Target, a lytic transglycosylase domain-containing protein from Actinomycetes: MAVDAYGAASLRIADDSPACRLGWTTLAGIGRVESGHGTSDGARLRTGGTTSRKVLGPALDGSAGLAAIRSDSRSVRWHGDERWDHAMGPMQFIPSTWERWESDGSDDGTADPHNIYDAAYAAGRYLCASGADLTTGAGWTQAVFSYNHSDAYVRSVLDGANRYAALAGG

Starting minibinder: MKMSKFERARELWRKLIEAESEEEMYEALREYYGGNEKKIKKNLSDIFNGESLSEIFELMKKLRQ

In silico complex, binder last:
């Protein structure tokens, strides 16, 4: 299920943004780090790719190394917290980021951040917005860093992506 | 029947996963890209980190299991 979402997203991105050169393993690495492919906090992927319950990150209140991001009316519509924003879904999009990147990626005109197919495609679009060539180390690092501004995050995603790439080698 | 771009991409990935031979996998790719061999080579290399068709076929078998 999760792999199918990353694969389909990479194929679609190759059509829409051929200069980006996004690999399926990059999306898989992000999904691993962000939510364990949609299984964090006891969630599971249902048939069709929607998580069994909302996958919400912690309140972004500035504690414990978290960003400090206040909710707005948009945030409240998605997760109900009036004070602090939350990342949402298997690919952990903040509401404002989700609304910017989800459009035109959905077959039915409505994308769901808790559906791994929709989320993976939106993540691919997000990564490719930098204009970087993701087959280069510098381009890849820059794109992943833009997703979460942390060197540790970049290293964790790289570790996961390399593990998935090693499956092809045997 | 009308298929969205996303449905087409999901169908291609499914065909790659379910292919029983390299030839079957390649035929799915040719159908998707309208026989554009240059695009097939470029996109496979980009999506699959430079792996050969044979290596991609073995990966698909592992992912299917």
């Amino acid at each position: 299920m999760a792999v199918d979402a990353y694969g389909a997203a990479s194929l679609r991105i190759a059509d829409d943004s051929p200069a980006c050169r996004l690999g399926w393993t990059t999306l898989a690495g992000i999904g691993r780090v962000e939510s364990g492919h949609g299984t964090s906090d006891g969630a599971r992927l249902r048939t069709g790719g929607t998580t069994s319950r909302k996958v919400l990150g912690p309140a972004l209140d500035g504690s414990a190394g978290l960003a400090a991001i206040r909710s707005d009316s948009r945030s409240v519509r998605w997760h109900g917290d009036e004070r602090w924003d939350h990342a949402m879904g298997p690919m952990q999009f903040i509401p404002s980021t989700w609304e910017r990147w989800e459009s035109d990626g959905s077959d039915d005109g409505t994308a769901d951040p808790h559906n791994i197919y929709d989320a993976a495609y939106a993540a691919g679009r997000y990564l490719c917005a930098s204009g970087a060539d993701l087959t280069t180390g510098a381009g890849w690092t820059q794109a992943v860093f833009s997703y979460n501004h942390s060197d540790a995050y970049v290293r964790s995603v790289l570790d996961g992506a390399n593990r998935y790439a090693a499956l092809a080698g045997g | 029947m009308k298929m969205s771009k996303f449905e087409r991409a999901r169908e291609l990935w499914r065909k790659l996963i379910e292919a029983e031979s390299e030839e079957e996998m390649y035929e799915a790719l040719r159908e998707y890209y309208g026989g554009n061999e240059k695009k097939i080579k470029k996109n496979l290399s980009d999506i699959f980190n430079g792996e050969s068709l044979s290596e991609i076929f073995e990966l698909m078998k592992k992912l299917r299991q």

All structures and binding effects described here were predicted by computation rather than measured.

## Threonine at 47

I47T was predicted to bind far more weakly than the starting design. The binder's Ile47, in helix 3, lay against the target's Ser10, Leu11 and Ala14 and made a backbone hydrogen bond with Trp24. Threonine kept that bond but no longer reached Ala14, suggesting that it was too small and polar for this largely hydrophobic patch.

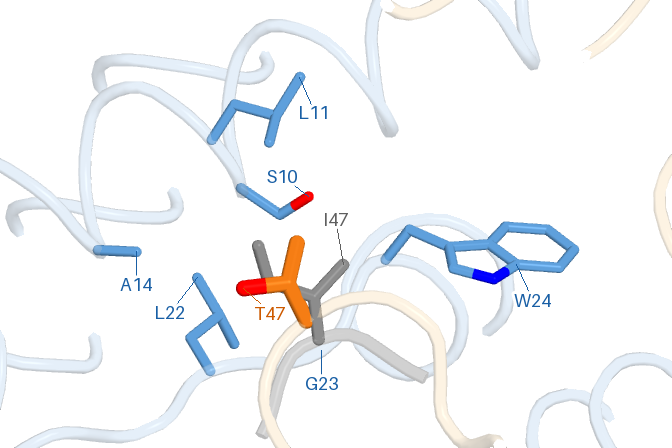
I47T, with the old side chain gray, the new one orange, and target residues including Ser10, Leu11, Ala14 and Trp24 blue. The close-ups each come from a single predicted structure, whose polar contacts are dashed; a bond that most other predictions lack is treated as absent in the text.

## Proline at 6

The next swap, F6P, tightened the binder's modelled hold and became the incumbent. Near the start of helix 1, Phe6 had touched the target's Ala8, Arg12, Tyr117 and Tyr121, whereas proline rested against Arg12 and Asp107. Losing contacts hardly explains a gain, but proline suits the first turn of a helix and may have steadied it.

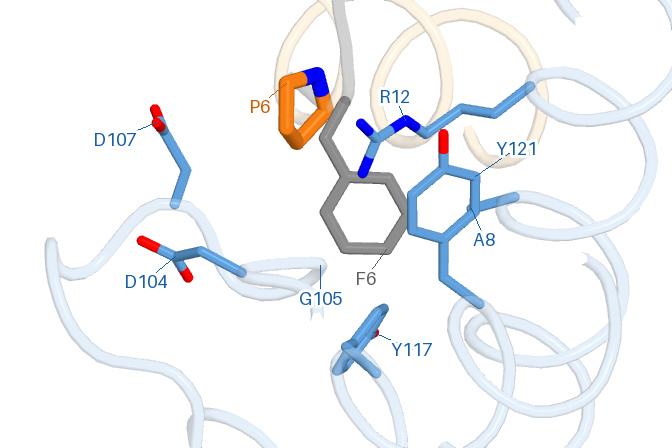
F6P beside the target's Ala8, Arg12, Asp107, Tyr117 and Tyr121.

## Threonine at 4

The S4T variant's computed affinity seemed much the same as the incumbent's, so Ser4 stayed. In the loop before helix 1, either residue hydrogen-bonded to the target's Asp107. The hydroxyl was preserved, and the extra methyl apparently added little.

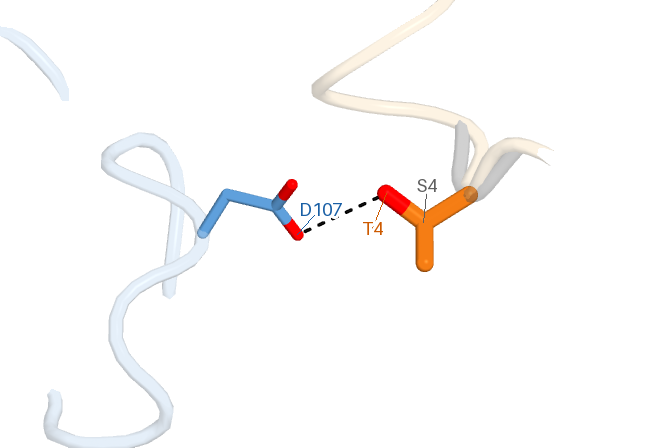
S4T next to the target's Asp107.

## Serine at 49

With N49S, the design was likely a poorer binder than the incumbent, by prediction, and the swap was dropped. Asn49, in the loop after helix 3, had hydrogen-bonded to the target's Thr25. Serine made no lasting contact, probably because it was too short to bridge the gap.

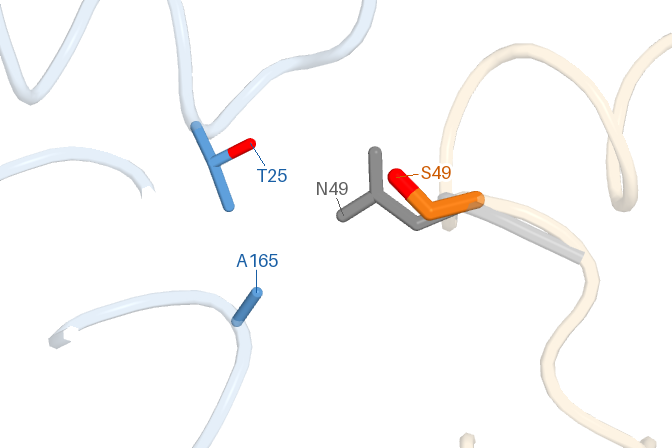
N49S near the target's Thr25 and Ala165.

## Arginine at 62

After K62R, predicted affinity held level, and the incumbent stood. Lys62, in helix 4, donated a hydrogen bond to the backbone of the target's Leu167. Arginine did likewise and also leaned on that leucine, so either long, basic side chain seemed to serve.

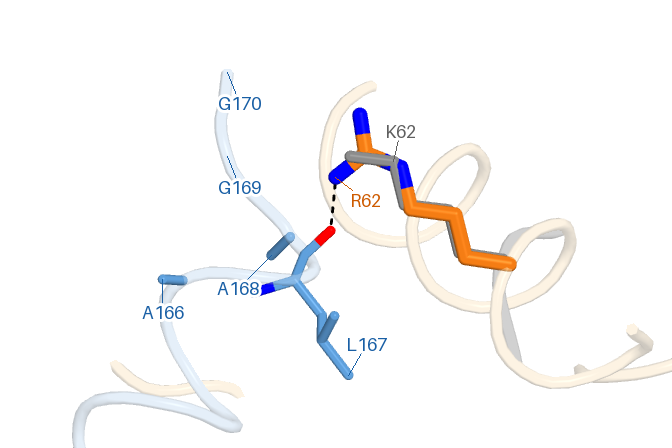
K62R alongside target residues Ala166 to Gly170.

## Tyrosine at 47

Against the incumbent, I47Y came out far weaker in the prediction. Tyrosine touched the target's Leu11, Ala14 and Arg21, but gave up isoleucine's contact with Ser10 and the backbone bond to Trp24. The binder's Trp13 also lost its hydrogen bond to the target's Asp4, bonding to the Gly7 backbone instead. The ring was presumably too bulky to fit without shifting the binder.

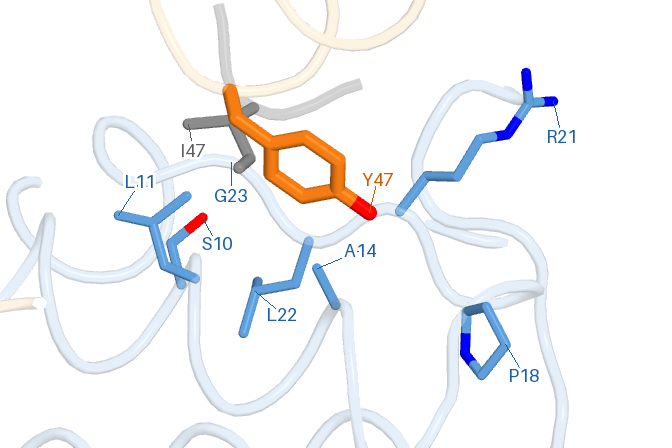
I47Y among the target's Ser10, Leu11, Ala14 and Arg21.

## Isoleucine at 48

Swapping in F48I left the modelled hold much looser. Phe48, at the end of helix 3, had lain against the target's Trp24, while isoleucine packed on Leu11 and met Trp24 through a backbone hydrogen bond. The binder's following loop lost its contacts with the target's Thr25 and Ala168. A flat ring may both fit the tryptophan better and hold that loop in place.

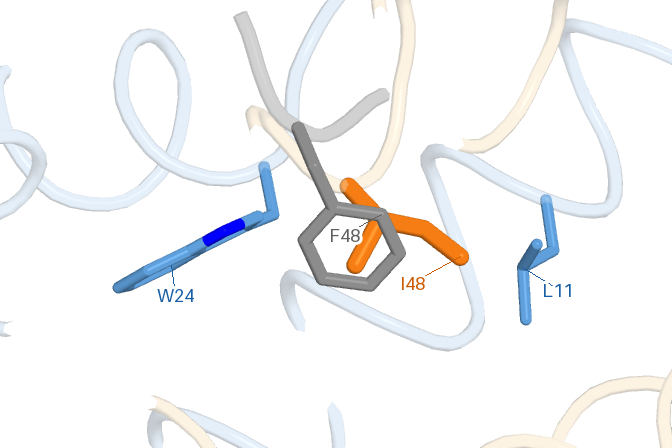
F48I with the target's Leu11 and Trp24.

## Tryptophan at 6

The P6W variant's expected affinity fell far below the incumbent's. Tryptophan gave up proline's contact with the target's Asp107 and spread across Ala8, Ala9, Arg12, Tyr117 and Tyr121, much as phenylalanine had. Both aromatics trailed proline, so a compact, rigid residue here seemed worth more than extra contact area.

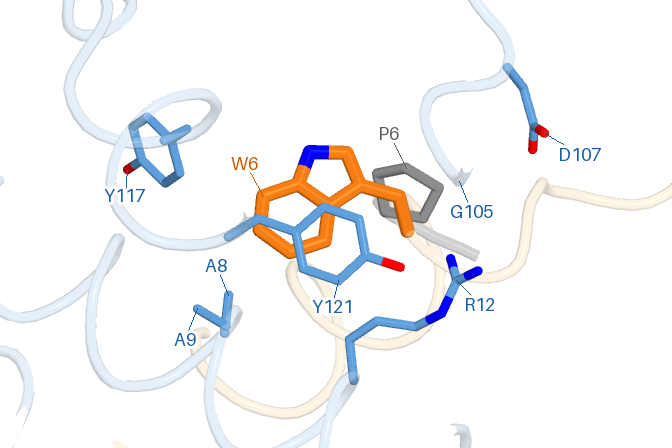
P6W near the target's Ala8, Ala9, Arg12, Asp107, Tyr117 and Tyr121.

## Methionine at 16

L16M made for a likely better binder in the prediction, and it joined Pro6 in the new incumbent. Neither leucine nor methionine at this helix 1 position touched the target consistently, so the contacts offer no explanation. The more flexible methionine may have eased packing within the binder.

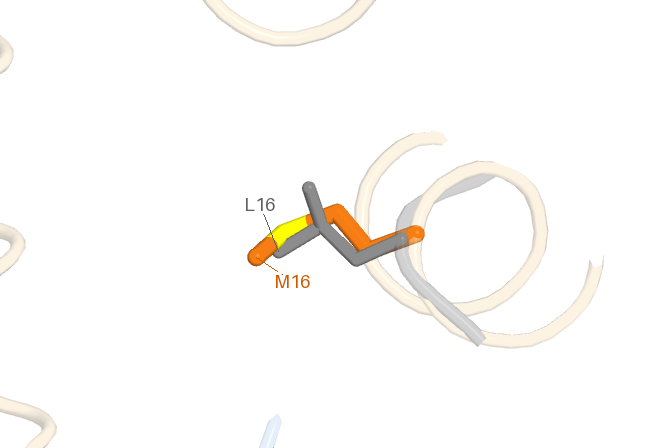
L16M, with no target residue close enough to be drawn.

## Isoleucine at 51

E51I left computed affinity about where it was and was not kept. Glu51, in the loop before helix 4, rested on the target's Ala168, which isoleucine only grazed. The binder's Pro6 and Ile47 also slipped off the target's Asp107 and Ala14, respectively, at no evident cost. The acidic group seemed dispensable.

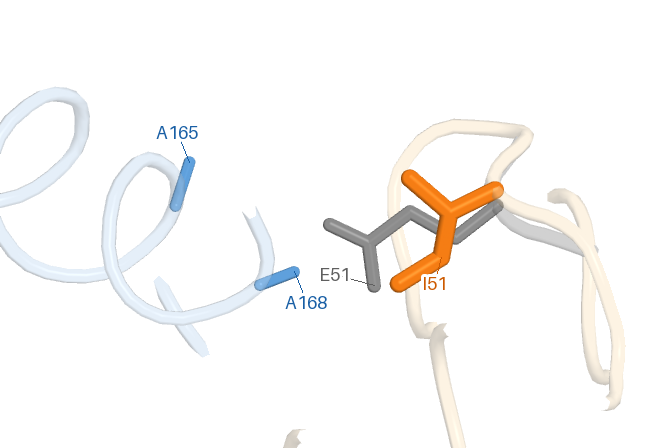
E51I near the target's Ala165 and Ala168.

## Glutamine at 10

R10Q and the incumbent were predicted to bind equivalently, so arginine remained. The binder's Arg10, in helix 1, lay against the target's Tyr117, and glutamine did the same. That contact apparently needed no positive charge.

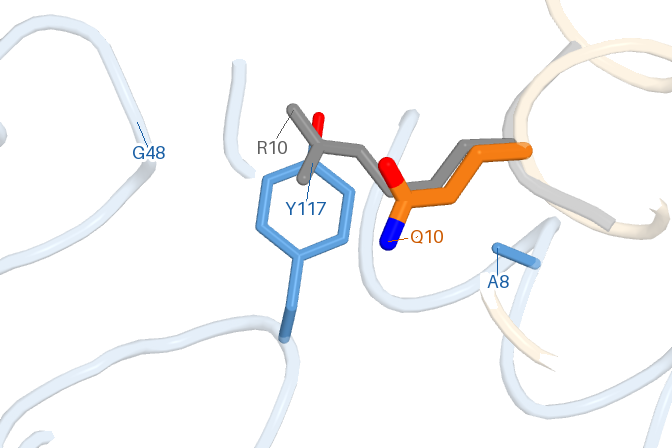
R10Q beside the target's Ala8, Gly48 and Tyr117.

## Arginine at 42

The swap K42R greatly loosened the predicted grip. Like Lys42 in helix 3, arginine hydrogen-bonded to the backbone of the target's Pro18, but it also pressed against the positively charged Arg21. The binder's Ile47 and Phe48 both lost their packing on the target's Trp24. Crowding and repulsion may have nudged the helix out of position.

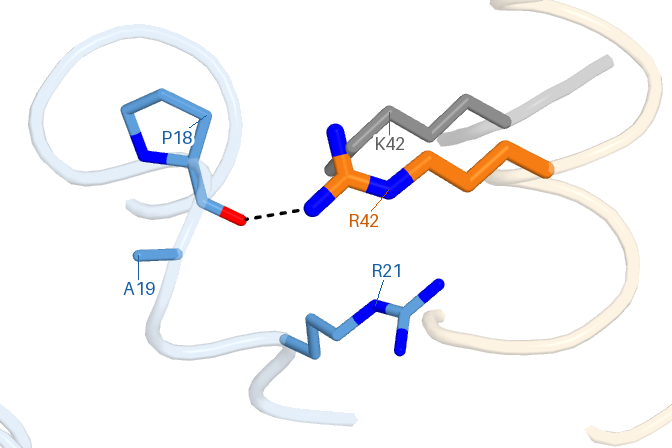
K42R with the target's Pro18, Ala19 and Arg21.

## Threonine at 47, alongside Pro6 and Met16

On this background, the I47T variant's modelled affinity was far lower than the incumbent's. Threonine hydrogen-bonded to the target's Ser10 and kept the backbone bond to Trp24, but lost isoleucine's packing on Ala14 and Trp24. The binder's Lys39 and Asn43 picked up polar contacts with the target's Asp15, while Tyr32 lost its own. The new bonds apparently could not replace a snug hydrophobic fit.

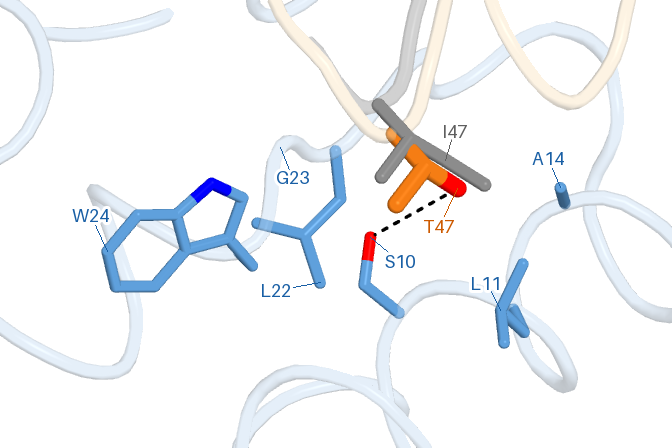
I47T among the target's Ser10, Leu11, Ala14 and Trp24.

## Arginine at 51

E51R gave a binder computed to be roughly on par with the incumbent, which stayed. Arginine retained glutamate's contact with the target's Ala168 and added a hydrogen bond to the Ala165 backbone, while the same distant contacts lapsed as with E51I. Acidic, basic and hydrophobic residues had fared alike, suggesting an undemanding position.

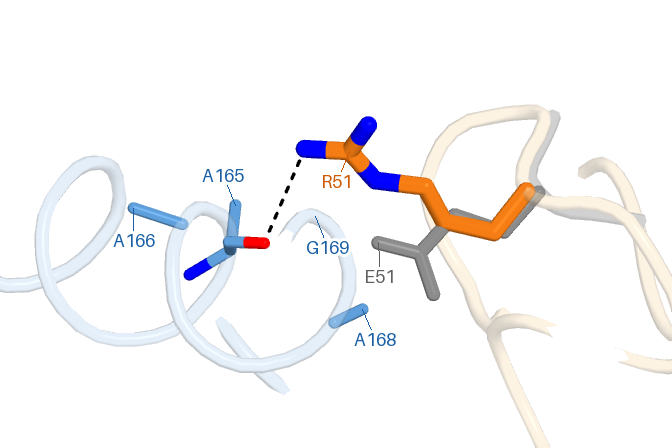
E51R near the target's Ala165 and Ala168.

## Tyrosine at 10

Following R10Y, predicted affinity held steady, and the swap was set aside. Tyrosine kept arginine's contact with the target's Tyr117 and also reached Asp4, with which the binder's Arg14 now formed a salt bridge. Meanwhile, the binder's Pro6 left the target's Asp107. These changes either cancelled or mattered little.

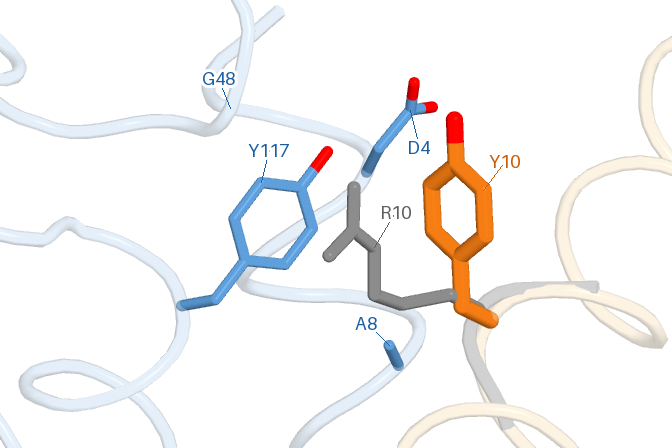
R10Y with the target's Asp4, Ala8 and Tyr117.

## Glutamate at 10

R10E proved essentially equivalent to the incumbent in the prediction and was not adopted. Glutamate rested on the target's Tyr117 as arginine had, although the binder's Ile47 lost touch with the target's Ala14. Even reversed charge was tolerated, so simple side-chain packing seemed sufficient here.

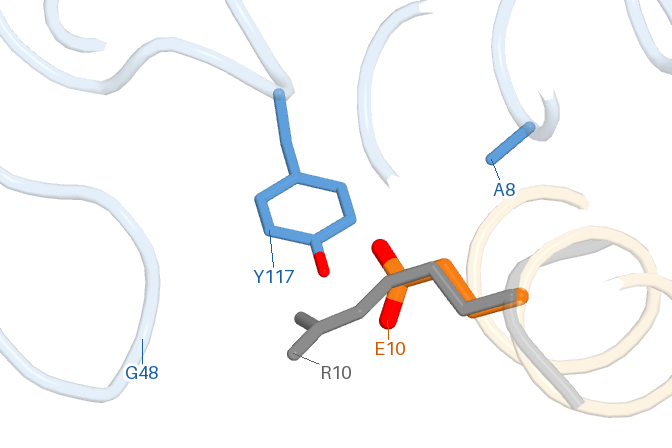
R10E beside the target's Ala8, Gly48 and Tyr117.

## The resulting design

The best design carried F6P and L16M. It was predicted to bind far better than the starting design, and its interface was modelled with confidence.

Final sequence: MKMSKPERARELWRKMIEAESEEEMYEALREYYGGNEKKIKKNLSDIFNGESLSEIFELMKKLRQ

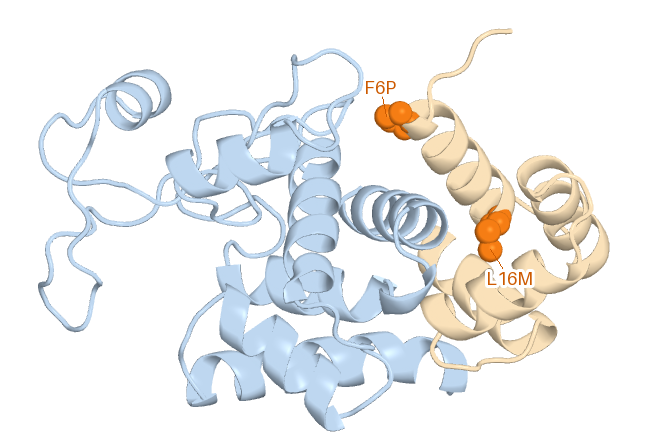
The whole final complex, with the target pale blue, the binder pale orange, and the side chains that differ from the start as orange spheres.

## What the target wants

The predictions favor a close hydrophobic fit around the target's Leu11, Ala14 and Trp24. The binder did best with the medium-sized, branched Ile47 and the aromatic Phe48, flanked by Asn49 bonding to the target's Thr25 and Lys42 to its Pro18 backbone. The binder's Trp13 covered the target from Val3 to Leu11 and bonded to Asp4, while Leu59 met the target's Trp24, Leu167 and Ala168. Neither binder residue was varied, so their importance rests on the models alone.

Elsewhere in the binder, the predictions favor proline at 6 and, for unclear reasons, methionine at 16. Positions 10 and 51 accepted varied chemistry, while 4 and 62 accepted conservative swaps that kept their hydrogen bonds. The predictions argue against large aromatics at 6, a smaller polar or bulkier residue at 47, replacing the ring at 48, shortening 49, and placing arginine at 42 beside the target's Arg21.